# Shaping a minibinder for a DUF1214 domain-containing protein

A tryptophan in a loop was the landmark of this site, with a phenylalanine and a tyrosine on strands nearby. They belonged to our target, a bacterial DUF1214 domain-containing protein, and facing them was a helical minibinder of 74 residues.

The target: MPEDAIYPLNMGDDQGTPLDGANKYVLHFDKGEAPPVNAFWSITLYDPEGFQVGNTLNRFAVSSWMPFKTNADGSLDIYFQNESPGKALEANWLPAPEGAFNLTMRLYGPKSEALTGKWSPPAVKRL

The starting binder: QKEKRSEELKEKIESMIKRLKSGKPPTKEELEKDMIEFVKLMKEDYEKTDYDPEMTRLADEVVDLFEKLLAKHQ

Computed backbone of the complex, before any changes:
């Protein structure tokens, strides 16, 4: 495995279907199961042509250093959907377009378990 | 006071951008330390809303610089 400082990963839903803003999706990390990085991770949303999509939050990615609201059990939920999940969850929201989109996770300073494949990103769950 | 903290953090990020744009290429190890420092600086800013468009732009610029610099070592 090369010592890549950035490790991009495509993300899909839990059913193997294309992501589409007509649906709502959640990415869940159990406590302690955040992506294995020395620096940070990010998830960027793209349209099918590979361009970032404008939205009212001017938010094109979510990153591990952002002030997400964690669940009481220490787990983390991040929402990919066109409509707001509500004001209380806005910090955990990456707005999706109404149509098809793609998600790319990038690991900055990936640890060995990512590079060796012992860890892989969870699928987003269609709600 | 919140505005003062925001300006101080902005200045630190801008200083990092200027250093990363210098003609002296960092090593992979130095870049990883810079990425860790970047995360520390961004977390110091976590009390602000993530709707601050200038901080978002600066963060995006830093990440773009990291990607370009790391590509030169790959």

Every structure and outcome here reflected a computed view of the interface, with nothing measured in a laboratory. A script chose the swaps, making each candidate from the running best.

## The middle of helix 2

The first candidate combined Met35Ala with Tyr51Glu. Binder Met35 had rested against target Ala39, Phe40 and Tyr108, while Tyr51, in a binder loop, had grazed target Arg59 and Glu90. Versus the starting design, this variant was predicted to be a far weaker binder. It had no reliable pose, perhaps because alanine left a gap beside the aromatic rings, though either swap could have been responsible.

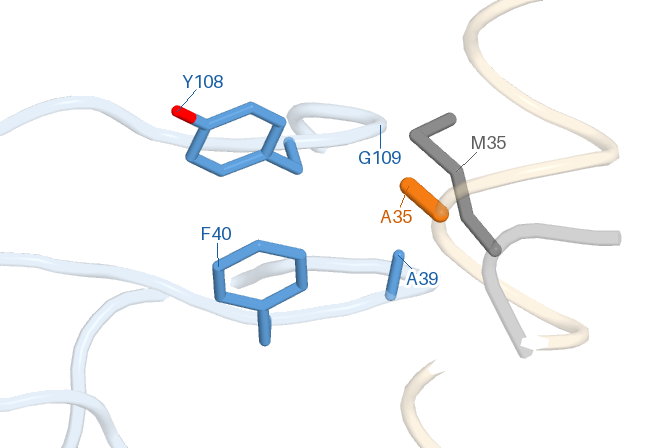
Met35Ala, with the old side chain gray, the new one orange, and target Ala39, Phe40, Tyr108 and Gly109 blue. These views use one predicted model apiece and draw its polar contacts as dashes; the text counts only contacts that most of the models share.

Next came Phe38Tyr with Asp50Gln. Binder Phe38 had touched target Phe40 and Trp65; loop residue Asp50 had no regular partner. The computed result was essentially unaltered binding, and the starting design stayed. The tyrosine kept only Phe40, suggesting that a more polar ring was tolerated without adding anything.

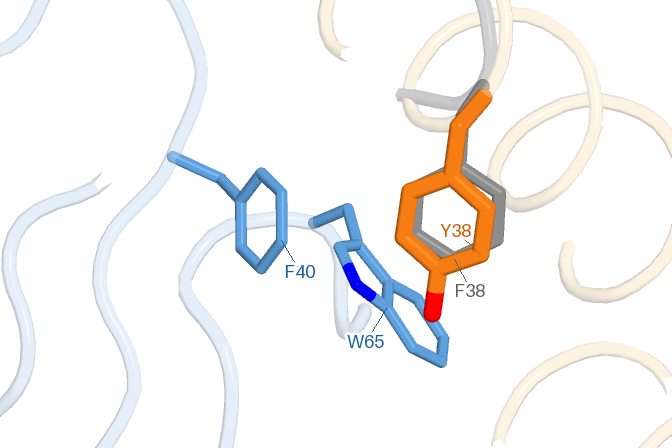
Phe38Tyr beside target Phe40 and Trp65.

Lys28His and Met35Lys then replaced a lysine that brushed target Glu3 and the methionine on the aromatic patch. The predicted outcome was a steep decline. No dependable pose emerged, plausibly because burying a charge on that nonpolar surface was costly.

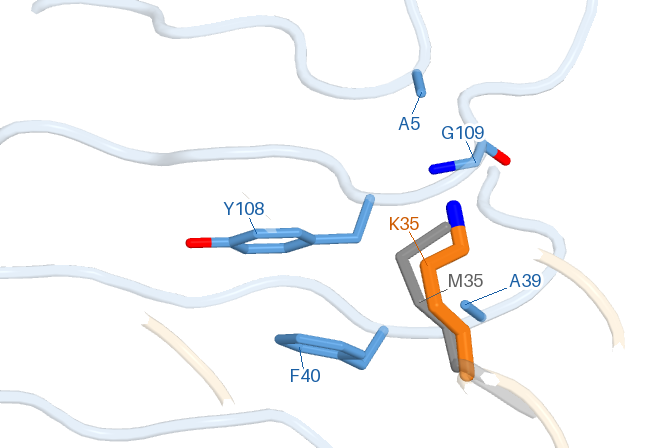
Met35Lys, overlaid on the earlier pose, with target Ala5, Ala39, Phe40, Tyr108 and Gly109.

Met35Arg changed the same methionine, alongside Leu70Met in helix 3, where leucine had contacted target Ala5 and Ile6. In the model, the pair seemed highly unfavorable to binding. Again the binder could not be placed with confidence; arginine offered length, but its charge may have suited the patch poorly.

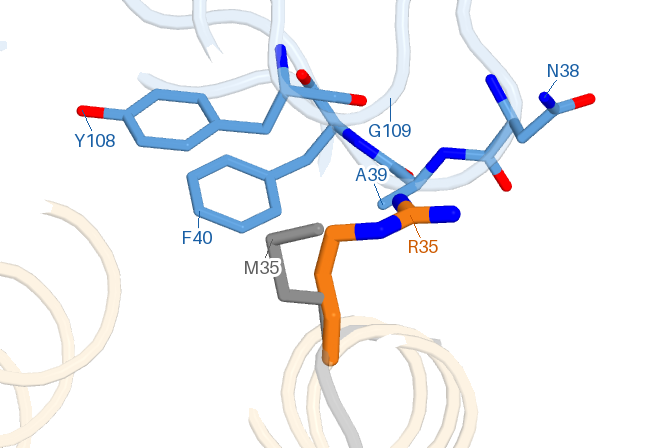
Met35Arg, overlaid on the earlier pose, with target Asn38, Ala39, Phe40, Tyr108 and Gly109.

## Behind the contact face

Ser6Ala altered a helix 1 residue with no lasting target contact. Versus the running best, this variant was predicted to be the stronger binder, and it was carried forward. The alanine also stayed clear of the target, but binder Glu47 reached target Pro67, and binder Leu70 reached target Tyr108. Binder Glu67 traded its hydrogen bond to Tyr108 for a salt bridge with target Arg106. Alanine favors helices, so it may have helped indirectly by steadying the fold.

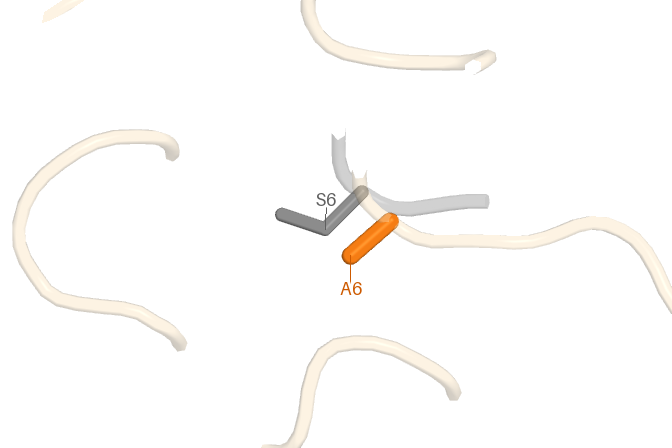
Ser6Ala, with no target residue near enough to draw.

Pro25Gly changed a binder loop residue, also off the interface. Here the calculation gave weaker binding. Binder Lys28 lost its contacts with target Glu3 and Ala5, and binder Glu32 lost its hydrogen bond to target Asn38. A more flexible loop may have loosened the start of helix 2.

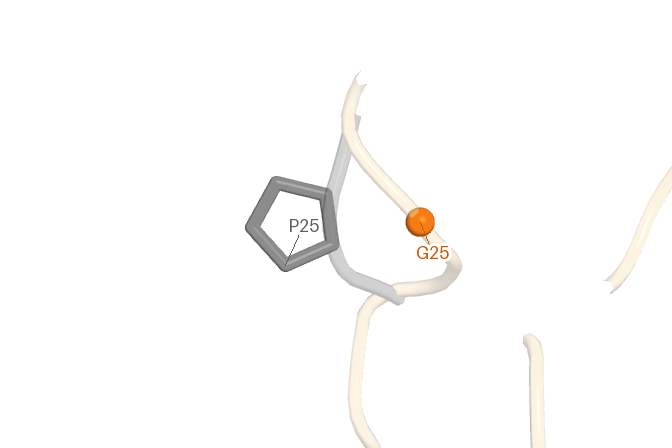
Pro25Gly, with no target residue within drawing range.

## The aromatic patch and its rim

Val63Ile and Phe66Gly replaced two helix 3 residues that lay against target Phe40. The expected outcome for binding was a large decline. No trustworthy pose was found. Glycine could have removed packing and weakened the helix, or isoleucine could have crowded the ring.

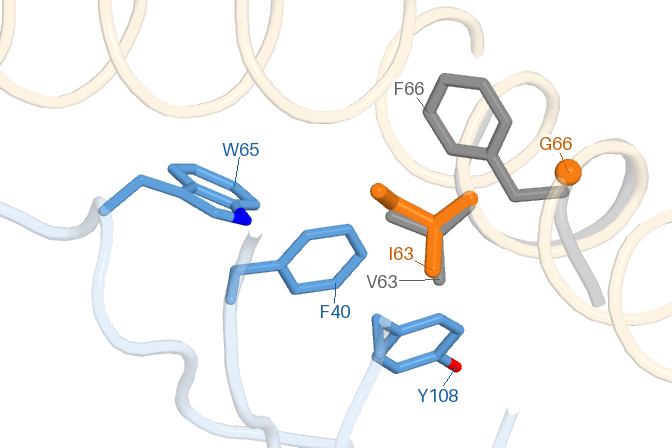
Val63Ile and Phe66Gly, overlaid on the earlier pose, with target Phe40, Trp65 and Tyr108.

Glu32Asp came with Leu70Phe. The glutamate had bonded to target Asn38, and the leucine had touched target Ala5, Ile6 and Tyr108. Placed in the running best, these swaps seemed very unfavorable to predicted binding. The aspartate only skimmed Ala5, the phenylalanine lost Tyr108, and binder Met35 left target Ala39 and Phe40. Shorter reach and extra bulk may both have mattered.

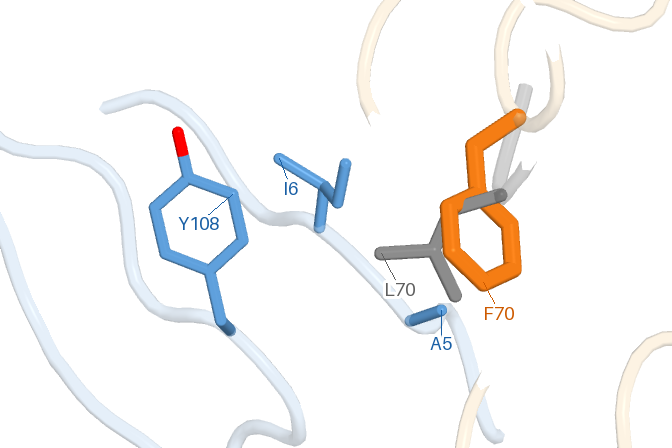
Leu70Phe beside target Ala5, Ile6 and Tyr108.

Glu32Thr changed that partner of target Asn38 on its own. Against the running best, it was modelled as much the weaker binder. Threonine made no steady contact, and binder Lys28 let go of target Glu3 and Ala5. A short, branched side chain probably lacked reach and suited the helix less well.

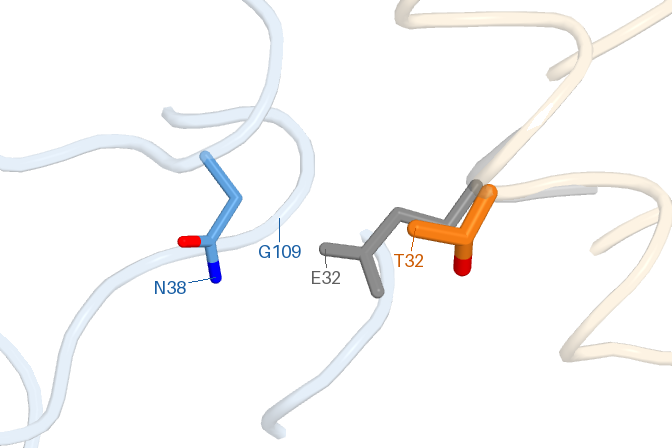
Glu32Thr beside target Asn38 and Gly109.

Then came Val39Gly with Glu67Asp. The valine had met target Phe40 and Trp65, while the glutamate had touched target Ile6 and paired with Arg106. Computed binding was about the same, so neither swap was kept. Glycine made only faint contact, and aspartate hydrogen-bonded to target Tyr108. Binder Phe38 gained target Phe40, so new contacts may have offset the losses.

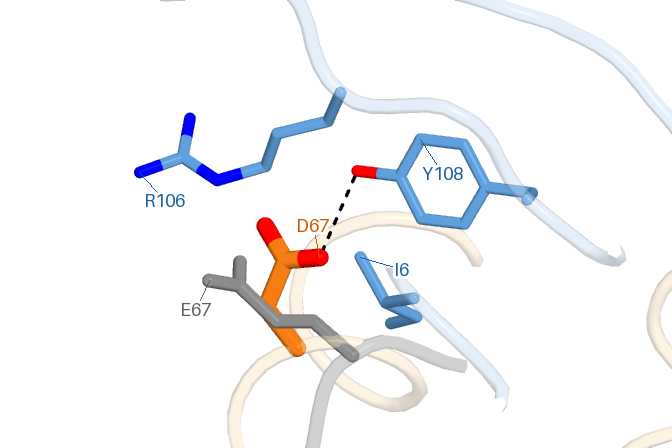
Glu67Asp beside target Ile6, Arg106 and Tyr108.

Met35Leu and Phe66Pro replaced two residues touching target Phe40, the methionine also meeting target Ala39 and Tyr108. The outcome was a sharp fall in predicted binding. The pose shifted, with leucine on Phe40 and Tyr108 and proline on target Ile6 and Tyr108. Proline probably distorted helix 3, so leucine could not be judged separately.

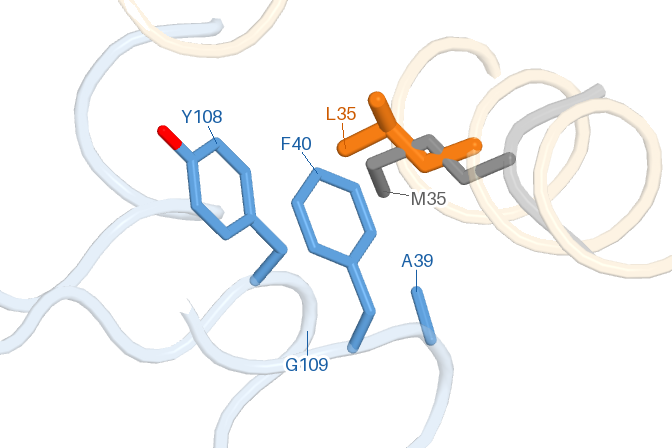
Met35Leu beside target Ala39, Phe40, Tyr108 and Gly109.

## The target's amino-terminal stretch

Lys28Arg replaced a helix 2 lysine that hydrogen-bonded to the backbone of target Glu3 and leaned on Ala5. This swap seemed unfavorable to modelled binding. Arginine kept both contacts and added packing against Glu3, but binder Glu32 lost target Asn38. The larger charged group may have disturbed its neighbor.

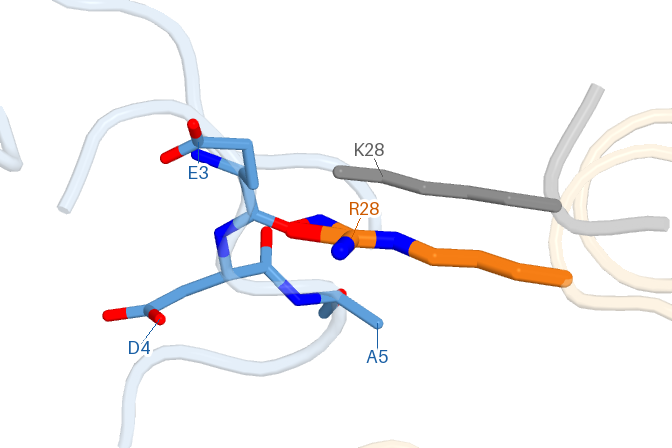
Lys28Arg beside target Glu3, Asp4 and Ala5.

Leu70Met returned, now with Gln74Asn. The leucine had covered target Ala5, Ile6 and Tyr108; the terminal glutamine had touched target Asp4 and bonded to the Ile6 backbone. Versus the running best, this candidate was expected to bind far more weakly. Methionine exchanged Tyr108 for Asp4, and asparagine, perhaps too short, held nothing consistently.

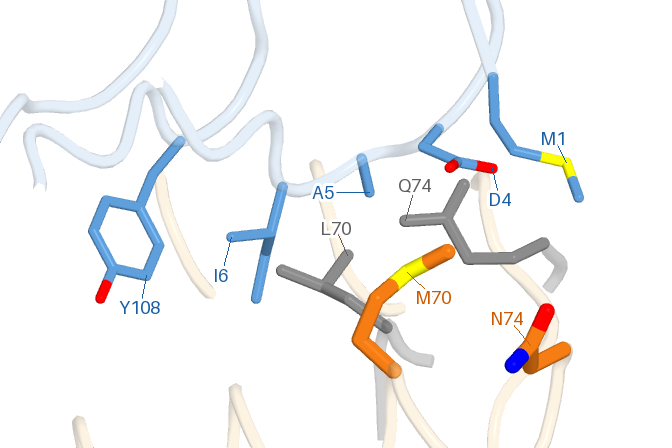
Leu70Met and Gln74Asn beside target Met1, Asp4, Ala5, Ile6 and Tyr108.

## Around target Phe40 and the flanking loops

Val39Ala and Val63Ala trimmed two valines on target Phe40, the first of which also touched target Trp65. The computation gave tighter binding, and both swaps joined the running best. Binder Ala39 kept Phe40, while binder Ala63 just grazed target Tyr108. Binder Phe38 gained Phe40, and binder Met35 moved from target Ala39 and Phe40 to Ile6. Small, helix-favoring residues may have let the larger neighbors settle better, though neither swap was tested alone.

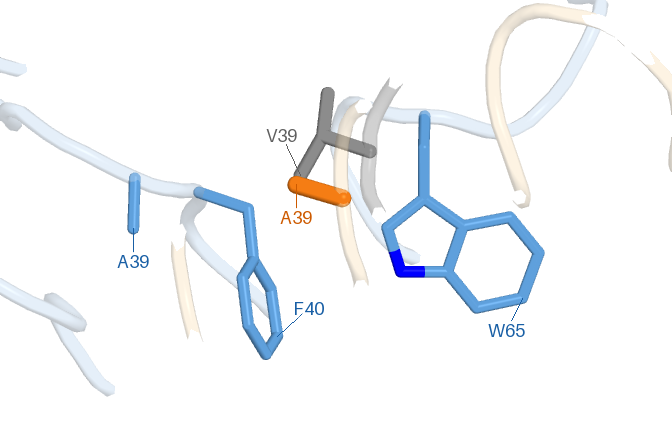
Binder swap Val39Ala beside target Ala39, Phe40 and Trp65.

Glu8Lys in helix 1 and Asp50Glu in a loop changed residues without steady target partners. The predicted outcome was an improvement, and both were carried forward. Binder Lys8 remained off the interface, while Glu50 lightly brushed target Pro67 and Lys69. Binder Glu47 replaced Lys43 against target Trp65. These contacts did not clearly explain the gain.

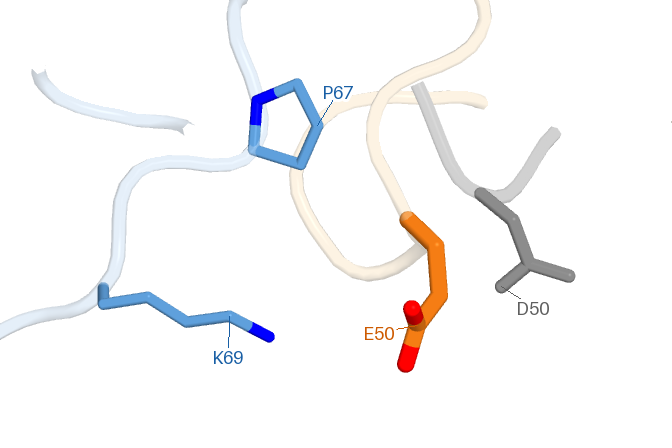
Asp50Glu, with the old binder overlaid on the new pose, beside target Pro67 and Lys69.

Glu32Asn was paired with Ile36Tyr. By now the glutamate lay on target Ala5, near the like charge of Asp4, and the isoleucine rested on target Asn38. Together the swaps seemed strongly unfavorable to computed binding. Tyrosine kept Asn38, but asparagine scarcely reached Ala5. Binder Lys28 lost its salt bridge to Asp4, and helix 3 lost contacts with target Phe40 and Tyr108. Any relief of repulsion was apparently outweighed.

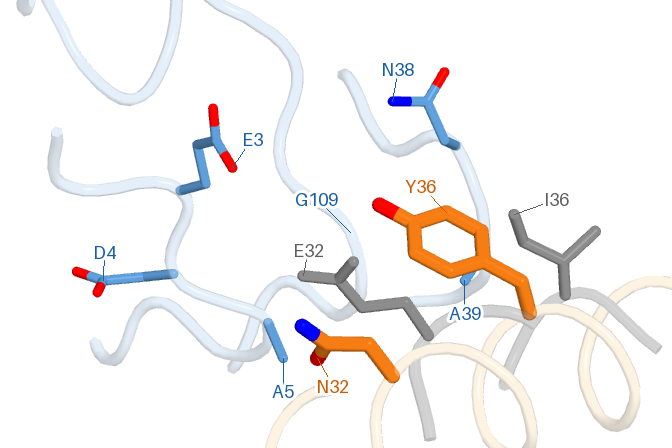
Ile36Tyr and Glu32Asn beside target Glu3, Asp4, Ala5, Asn38, Ala39 and Gly109.

## The whole interface

The overall best design carried Ser6Ala, Glu8Lys, Val39Ala, Asp50Glu and Val63Ala. It was predicted to bind far better than the start, with a confidently modelled interface.

Its sequence: QKEKRAEKLKEKIESMIKRLKSGKPPTKEELEKDMIEFAKLMKEDYEKTEYDPEMTRLADEVADLFEKLLAKHQ

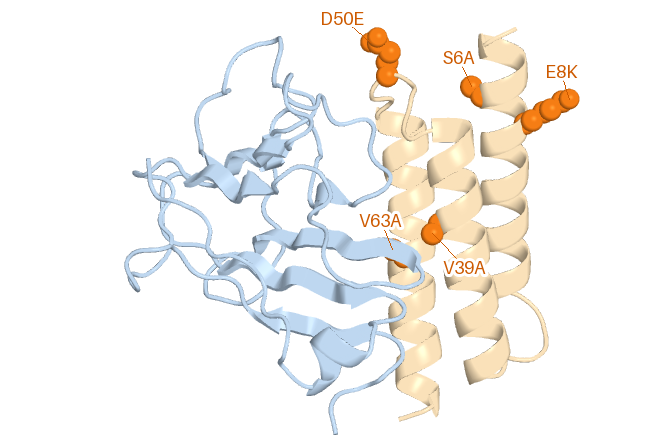
The final complex, with the target pale blue, the binder pale orange and the side chains that differ from the start as orange spheres.

So what did this target want? The predictions favored a broad nonpolar face on helices 2 and 3. Binder Phe38, Met42, Tyr46, Thr56 and Ala59 gathered around target Trp65, while binder Phe38, Ala39, Ala63 and Phe66 covered target Phe40. Binder Met35 and Leu70 lay over target Ala5 and Ile6, with the methionine also reaching Tyr108. Among these large side chains, alanines at binder positions 39 and 63 were favored as a pair.

At the rim, the favored design used long polar side chains: Lys28 against target Asp4, Glu32 against target Ala5, Glu67 against target Arg106 and Tyr108, and Gln74 against target Glu3. Away from the interface, the predictions preferred binder Ala6 to serine and Pro25 to glycine.

They argued against shortening binder Glu32 or putting arginine at position 28. Every candidate that replaced binder Met35, Phe66 or Leu70 also fared far worse, although each carried a second swap. The cautious reading was to keep those three, avoid charge at position 35, and keep glycine and proline out of position 66.